The target is a DUF2147 domain-containing protein from Hyphomicrobiales: MKQAFLAAVGLALLAFPAQAQSADPSGTWLTQSGDTRVRIAKCGAVYCGTIVTSTFQKDTNNADPSLRDRAIVGVRMIWDLKSDGEGYSGQLYNPQDGKTYTGKLKVMSPTTLQLSGCVLGGLICRGQTWTKAN

The starting design is a 93-residue minibinder: SNMTIAEVEAMFAEEMRQVRADMMREFPEVTEEEMDQLIALARQRFQERIADKILISGEDNGLDPEIQVRMTAAIMRVLLREAIREYLAAKNQ

Computed backbone of the complex, before any changes:
């Protein structure tokens, strides 16, 4: 009398709930125009983005005249960037027009992200694709 | 006008609070939760139907930010009333 015990490893696959997390936006990114590199990194509990290189020298379009002579390198253009669904939401300063928008960011691949500036409660947005840079 | 984007956003938020309040009065049978869902639907429809058409006409259309706020709120009022009426018609079947 021989019984083959199939040890059915009834692994109860304890399906741990996967918590949705936004992909990490950290890194140095090249703007769509190719003229500016922005480093995104944690700043406390949120993310911030700082200009690290640019073909422009000064923040000449800033709405505040006292800031127009500041170097464009070192300007924080993204702040309060918090996880929001599968992406991020925060504030975005655009040095080209001197205005601050609601920023929405989604990492699209290891080498690309989509960044949008939004107005009117997020009803109207214009987006760019940024690419990973060194 | 020399309004900041933060000031424009605050004005728009106030206009939308007024739209919501007006719709709650016009349709007292709609609950707060239902109204929030219908506003979300109206926002989605604005983005699908309207936002691209604004962009086609160009950014430098010369409109005062206050006028843009009021126009956008007026369009949202129309879309929200439409969504509410559709919802109530379907709910009463």
């Amino acid at each position: 009398m021989k019984q083959a015990f199939l040890a059915a490893v009834g692994l109860a696959l304890l399906a741990f709930p996967a918590q949705a997390q936004s992909a990490d936006p950290s890194g140095t990114w090249l703007t769509q125009s190719g003229d500016t590199r922005v480093r995104i990194a944690k700043c406390g509990a949120v993310y911030c983005g700082t200009i690290v290189t640019s073909t422009f020298q000064k923040d000449t379009n800033n709405a505040d005249p006292s800031l127009r002579d500041r170097a464009i390198v070192g300007v924080r253009m993204i702040w309060d960037l918090k996880s929001d669904g599968e992406g991020y939401s925060g504030q975005l300063y655009n040095p080209q027009d001197g205005k601050t928008y609601t920023g929405k960011l989604k990492v699209m691949s290891p080498t690309t992200l989509q960044l949008s500036g939004c107005v009117l409660g997020g009803l109207i947005c214009r987006g760019q694709t940024w690419t990973k840079a060194n | 006008s020399n309004m900041t984007i933060a000031e424009v956003e605050a004005m728009f938020a106030e206009e939308m609070r007024q739209v919501r309040a007006d719709m709650m009065r016009e349709f007292p049978e709609v609950t707060e939760e239902e109204m929030d869902q219908l506003i979300a639907l109206a926002r989605q429809r604005f983005q699908e139907r309207i936002a691209d058409k604004i962009l086609i006409s160009g950014e430098d259309n010369g409109l005062d930010p206050e006028i843009q706020v009021r126009m956008t709120a007026a369009i949202m009022r129309v879309l929200l009333r439409e969504a509410i009426r559709e919802y109530l018609a379907a709910k009463n079947q």

The site on the target centers on a largely hydrophobic stretch, where a loop of L120, G121 and G122 links strand residue V119 to strand residues L123 and I124. More polar target residues complete it: K99, T100, Y101 and R126 in strands, and D97 in a loop.

All structures and binding changes described here are computational predictions, not experimental observations. Each trial makes a substitution in the template, the best binder so far, and is compared with it.

## Trial 1: T72I

Problem: What happens when isoleucine replaces T72 in helix 3 of the starting design?

Solution: Predicted binding is about the same. Either side chain rests against target L120, and binder I54 gains packing with target I124 to no clear benefit. The starting design remains the template.

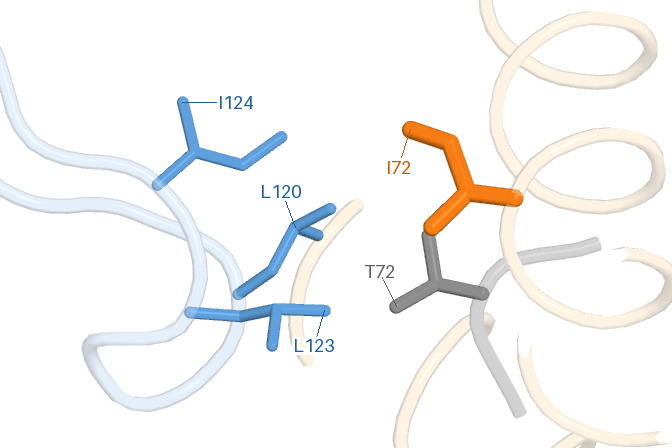
T72I with the old side chain in gray, the new one in orange, and target L120, L123 and I124 in blue. Dashes in these pictures mark polar contacts in a single prediction; the description keeps to bonds found in a majority of the models.

## Trial 2: Q47D

Problem: How does Q47D, in helix 2, affect binding?

Solution: The variant is predicted to bind worse. Glutamine hydrogen-bonds to the backbone of target G122 and lies against L123. The shorter, charged aspartate may be unable to do the same, though the variant cannot be placed reliably. Q47 stays.

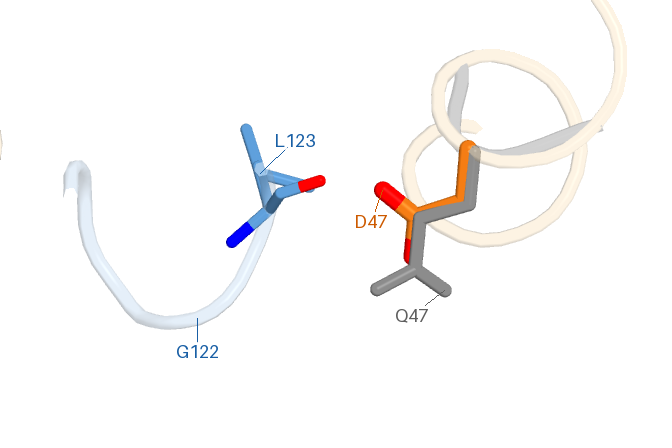
Q47D laid onto the template's pose, beside target G122 and L123.

## Trial 3: I5Y

Problem: I5Y puts an aromatic ring on helix 1. What follows?

Solution: The modelled interaction hardly changes. Isoleucine touches target K99 and Y101, whereas tyrosine loses Y101 and adds a hydrogen bond to its packing with K99. The trade appears even, and I5 stays.

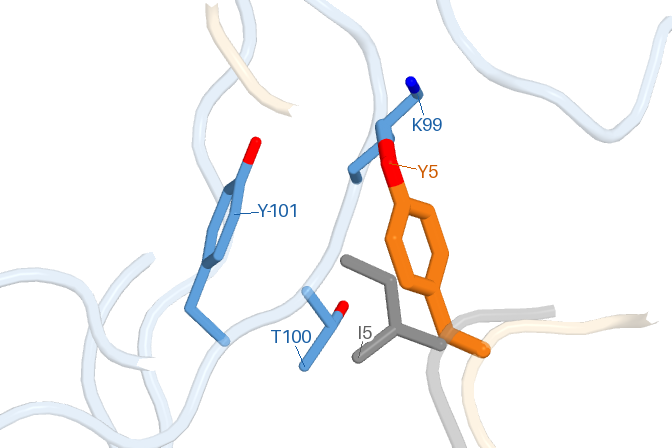
I5Y with target K99, T100 and Y101.

## Trial 4: E59D

Problem: Does shortening an acidic side chain in a binder loop, with E59D, matter?

Solution: It leaves predicted binding essentially unchanged. Neither residue makes a lasting contact with the target, and the template is kept.

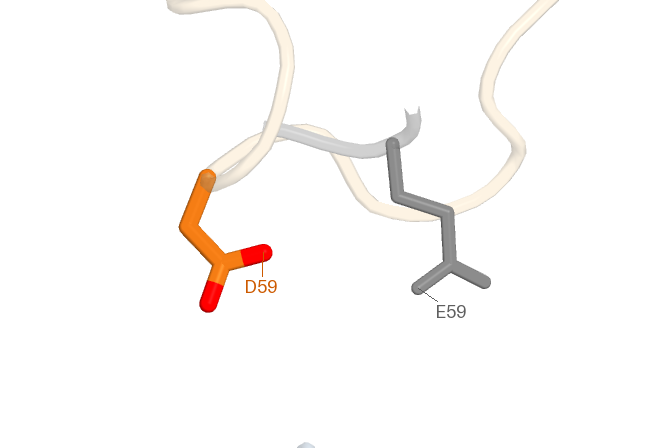
E59D with the old binder laid onto the new pose and no target residue near enough to draw.

## Trial 5: E59R

Problem: What if E59R reverses the charge at that loop position?

Solution: The variant is predicted to bind about as well. Like glutamate, arginine finds no steady partner on the target, so charge seems to count for little here. E59 stays.

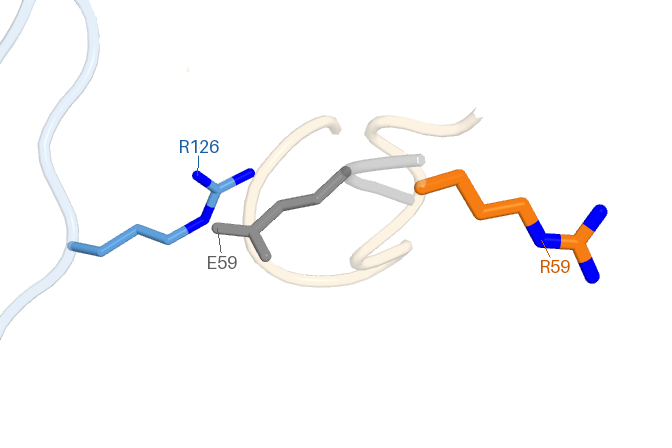
E59R with target R126.

## Trial 6: F46L

Problem: F46L exchanges one hydrophobic residue for another in helix 2. How does it fare?

Solution: The modelled interaction gets far weaker. Phenylalanine presses against target L123, while the leucine variant has no dependable placement. The smaller side chain probably covers that surface less well. F46 is retained.

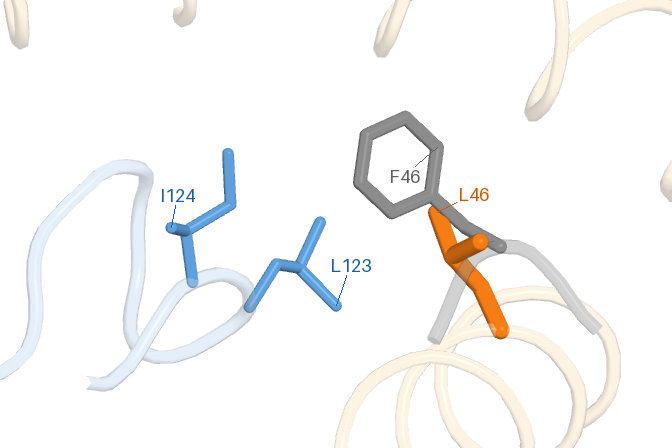
F46L with target L123 and I124.

## Trial 7: I54H

Problem: What does I54H do in the loop after helix 2?

Solution: It is predicted to impair binding. Isoleucine only grazes target I124, and the variant's position is uncertain, so the contacts explain little. A more polar ring may suit this hydrophobic neighbor poorly. I54 stays.

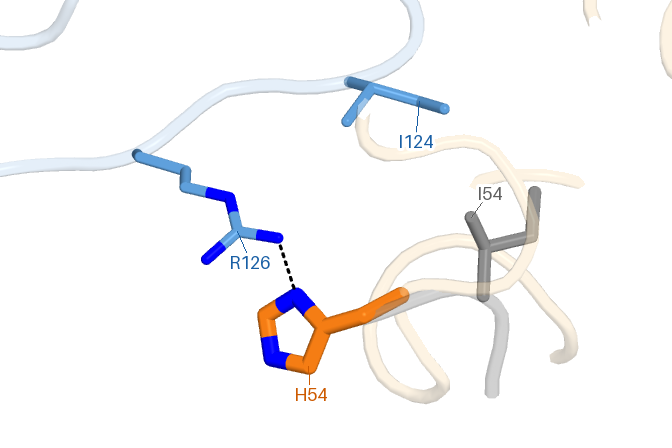
I54H with target I124 and R126.

## Trial 8: E59L

Problem: How does a hydrophobic side chain, introduced by E59L, behave in the same loop?

Solution: Predicted binding holds level. Leucine engages the target no more steadily than glutamate does, and the template is unchanged.

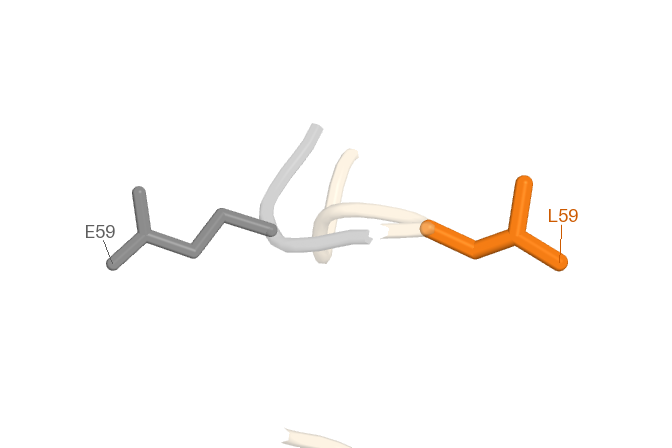
E59L with the old binder overlaid on the new pose and no target residue within drawing range.

## Trial 9: Q47M

Problem: Q47M puts a nonpolar side chain of similar length in helix 2. What is the effect?

Solution: The variant is predicted to bind worse, and its placement is unreliable. Methionine could in principle touch target L123, but cannot replace glutamine's hydrogen bond to the G122 backbone. Together with Q47D, this suggests that the amide and its reach matter. Q47 stays.

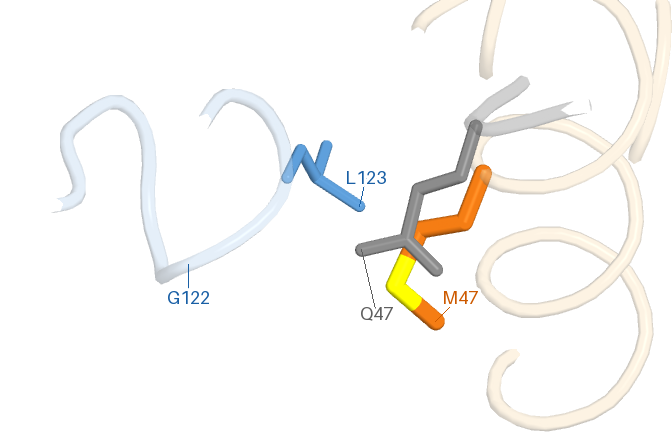
Q47M with target G122 and L123.

## Trial 10: E9D

Problem: What comes of shortening an acidic residue in helix 1 with E9D?

Solution: The modelled interaction gets stronger. Aspartate keeps the packing with target V119 and L120 and the hydrogen bond to the L120 backbone, but loses the bond to G121. Binder I5 now reaches target V119, so a shorter side chain may let the helix settle closer. E9D enters the template.

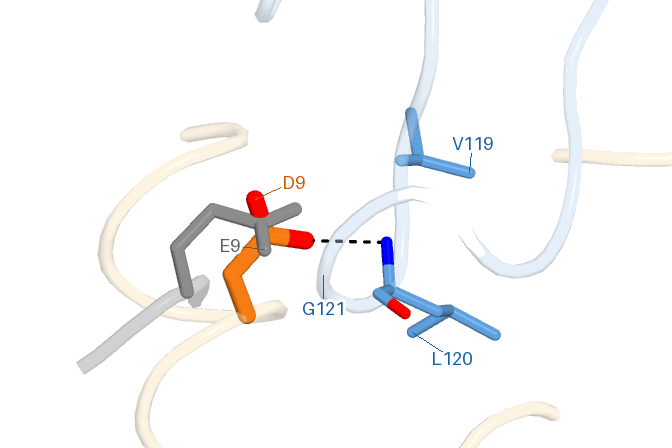
E9D with target V119, L120 and G121.

## Trial 11: T72I

Problem: With D9 in place, how does T72I in helix 3 fare?

Solution: This time it is predicted to improve binding. Both residues meet target L120, while binder D9 gives up its packing there. Isoleucine is a natural partner for leucine, but trial 1 suggests that its benefit depends on D9, for reasons the contacts leave unclear. The template becomes E9D/T72I.

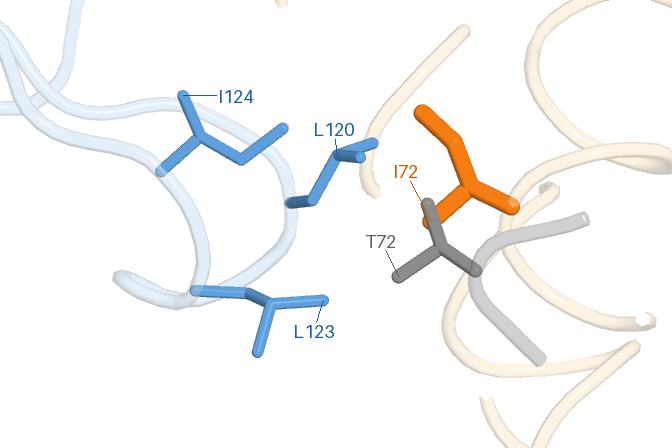
T72I with target L120, L123 and I124.

## Trial 12: D9N

Problem: Does removing the charge with D9N, in helix 1, make a difference?

Solution: Predicted binding barely moves. Asparagine loses contact with target V119 but keeps the hydrogen bond to the L120 backbone, suggesting that short polar reach matters more than charge. D9 stays.

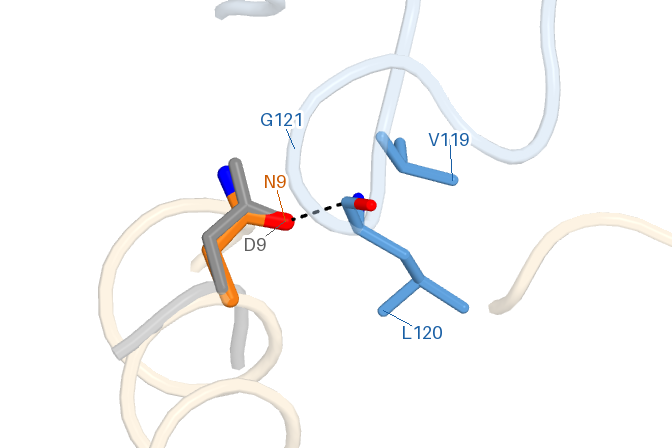
D9N with target V119, L120 and G121.

## Trial 13: F46L

Problem: What does F46L do in helix 2 of the current template?

Solution: Again, the variant is predicted to bind far worse. Phenylalanine now spans target L123 and I124, whereas leucine reaches only L123. Binder I50 picks up target I124, but binder I5, D9 and A51 lose their respective contacts with target T100, V119 and R126. The ring may help seat the whole interface, and it is kept.

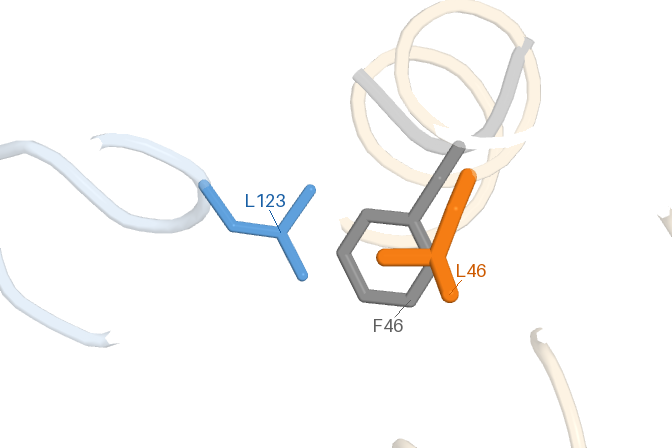
F46L beside target L123, with the old binder laid onto the new pose.

## Trial 14: A51L

Problem: How does added bulk in helix 2, from A51L, affect binding?

Solution: The modelled interaction gets weaker. Leucine touches target I124, but alanine's backbone hydrogen bond to target R126 disappears. Although binder L55 gains contact with R126, binder Q47 and I54 lose their packing with target L123 and I124, respectively. The bulk may displace its neighbors. A51 stays.

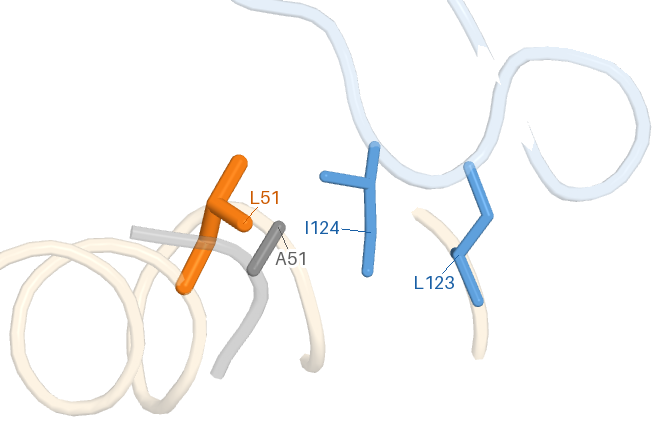
A51L with target L123 and I124.

## Trial 15: S57A

Problem: S57A removes a hydroxyl from the loop after helix 2. What happens?

Solution: Binding is predicted to be much the same. Serine has no persistent target contact, and alanine merely brushes target K99. The substitution is not kept.

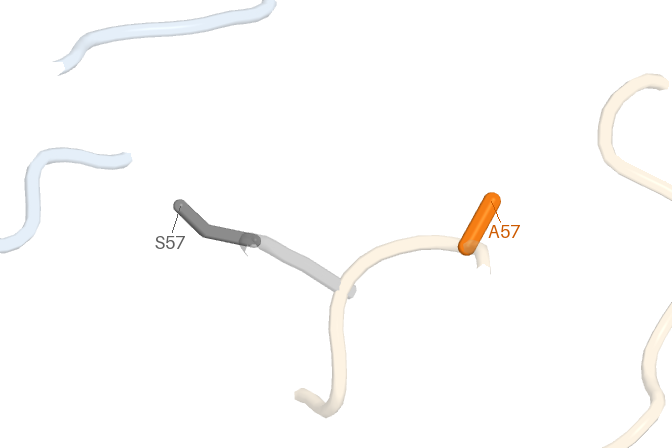
S57A with the old binder laid onto the new pose and no target residue close enough to show.

## Trial 16: F46G

Problem: What results when F46G removes a side chain from helix 2?

Solution: It is predicted to impair binding severely. Packing against target L123 and I124 vanishes at this position. Binder I5 loses target T100, and binder A51 and I54 lose their backbone hydrogen bonds to target R126. A new bond from binder R43 to the target L120 backbone does not compensate. As with leucine, missing bulk is the likely cause. F46 stays.

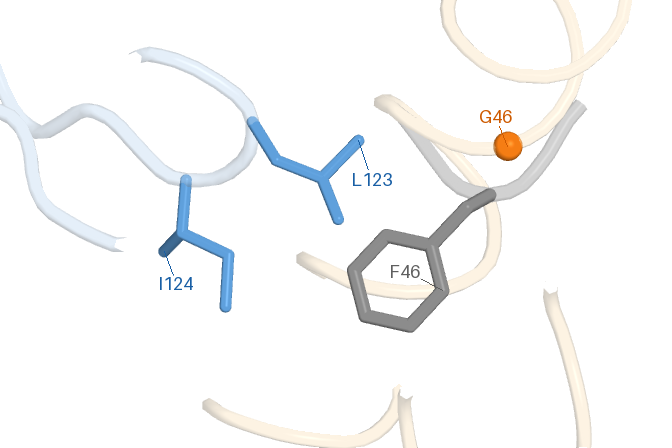
F46G with target L123 and I124.

## Trial 17: I72Q

Problem: How does glutamine compare with isoleucine when I72Q is made in helix 3?

Solution: The modelled interaction gets much weaker. Both residues lie against target L120, so contacts alone do not explain it. Burying a long polar side chain there may cost more than burying compact threonine or nonpolar isoleucine. I72 is retained.

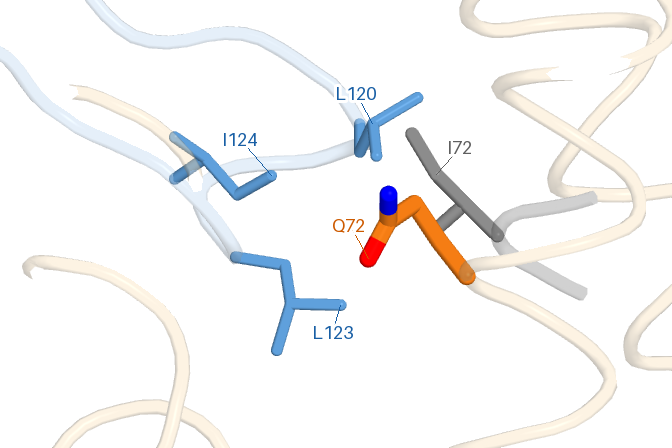
I72Q with target L120, L123 and I124.

## Trial 18: S57P

Problem: What does a proline, introduced by S57P, do in the loop after helix 2?

Solution: The variant is predicted to bind better. Where serine had no steady partner, proline lightly touches target V119, L120 and I124. The backbone of binder G58 gains a hydrogen bond to target K99, although binder E59 approaches the like-charged target D97. Since alanine made little difference, proline's constrained backbone may be shaping the loop favorably. S57P joins the template.

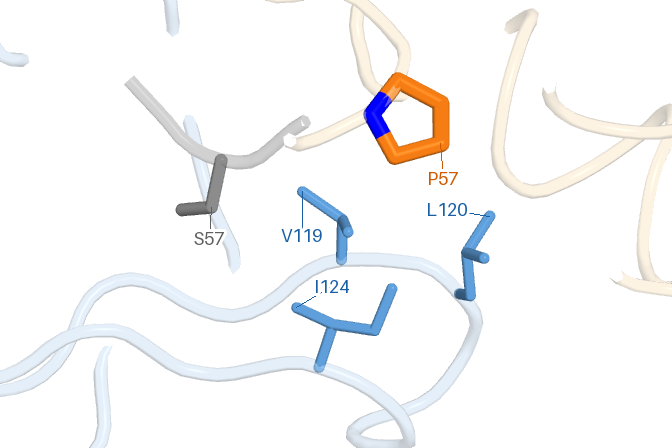
S57P beside target V119, L120 and I124, with the old binder laid onto the new pose.

## Trial 19: R43T

Problem: R43T replaces a long, charged residue in helix 2 with a short, neutral one. What follows?

Solution: Predicted binding stays about level. Threonine keeps the contact with target L123 but loses arginine's hydrogen bond to the G121 backbone, which therefore seems dispensable. R43 stays.

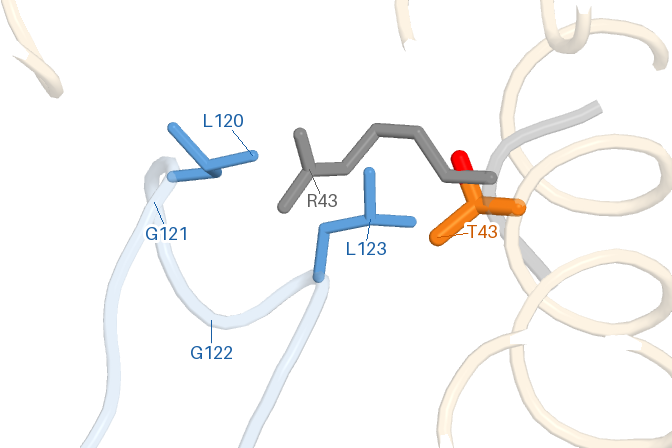
R43T with target L120, G121, G122 and L123.

## What the target wants

The best design overall carries E9D/S57P/T72I and is predicted to bind far better than the start, with a confidently modelled interface.

Its sequence is: SNMTIAEVDAMFAEEMRQVRADMMREFPEVTEEEMDQLIALARQRFQERIADKILIPGEDNGLDPEIQVRMIAAIMRVLLREAIREYLAAKNQ

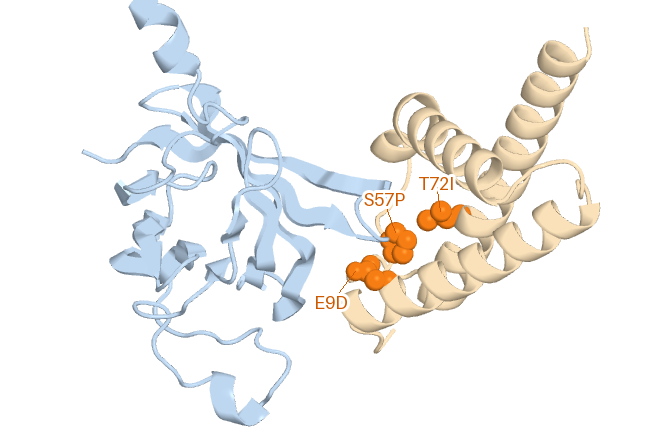
The final complex, with the target in pale blue, the binder in pale orange and the E9D/S57P/T72I side chains as orange spheres.

The predictions favor hydrophobic cover for target V119, L120, L123 and I124. On the binder, that means a large aromatic ring at position 46 and isoleucine at 54 and, alongside D9, at 72. Binder I5 extends the packing to target K99, T100 and Y101. Binder F12, I56 and M76 also contribute hydrophobic contacts, though no trial varies them.

Around this core, the predictions favor hydrogen bonds to the target backbone from a short polar residue at binder position 9 and glutamine at 47. They also prefer a small alanine at 51 and proline at 57. In the final model, the backbones of binder A51 and I54 bond to target R126, while target K99 meets the binder's G58 backbone and forms a salt bridge with its D60.

Binder positions 5, 43 and 59 tolerate the substitutions tried. The predictions argue against aspartate or methionine at 47, leucine at 51 and histidine at 54, and most strongly against shrinking F46 or placing glutamine at 72.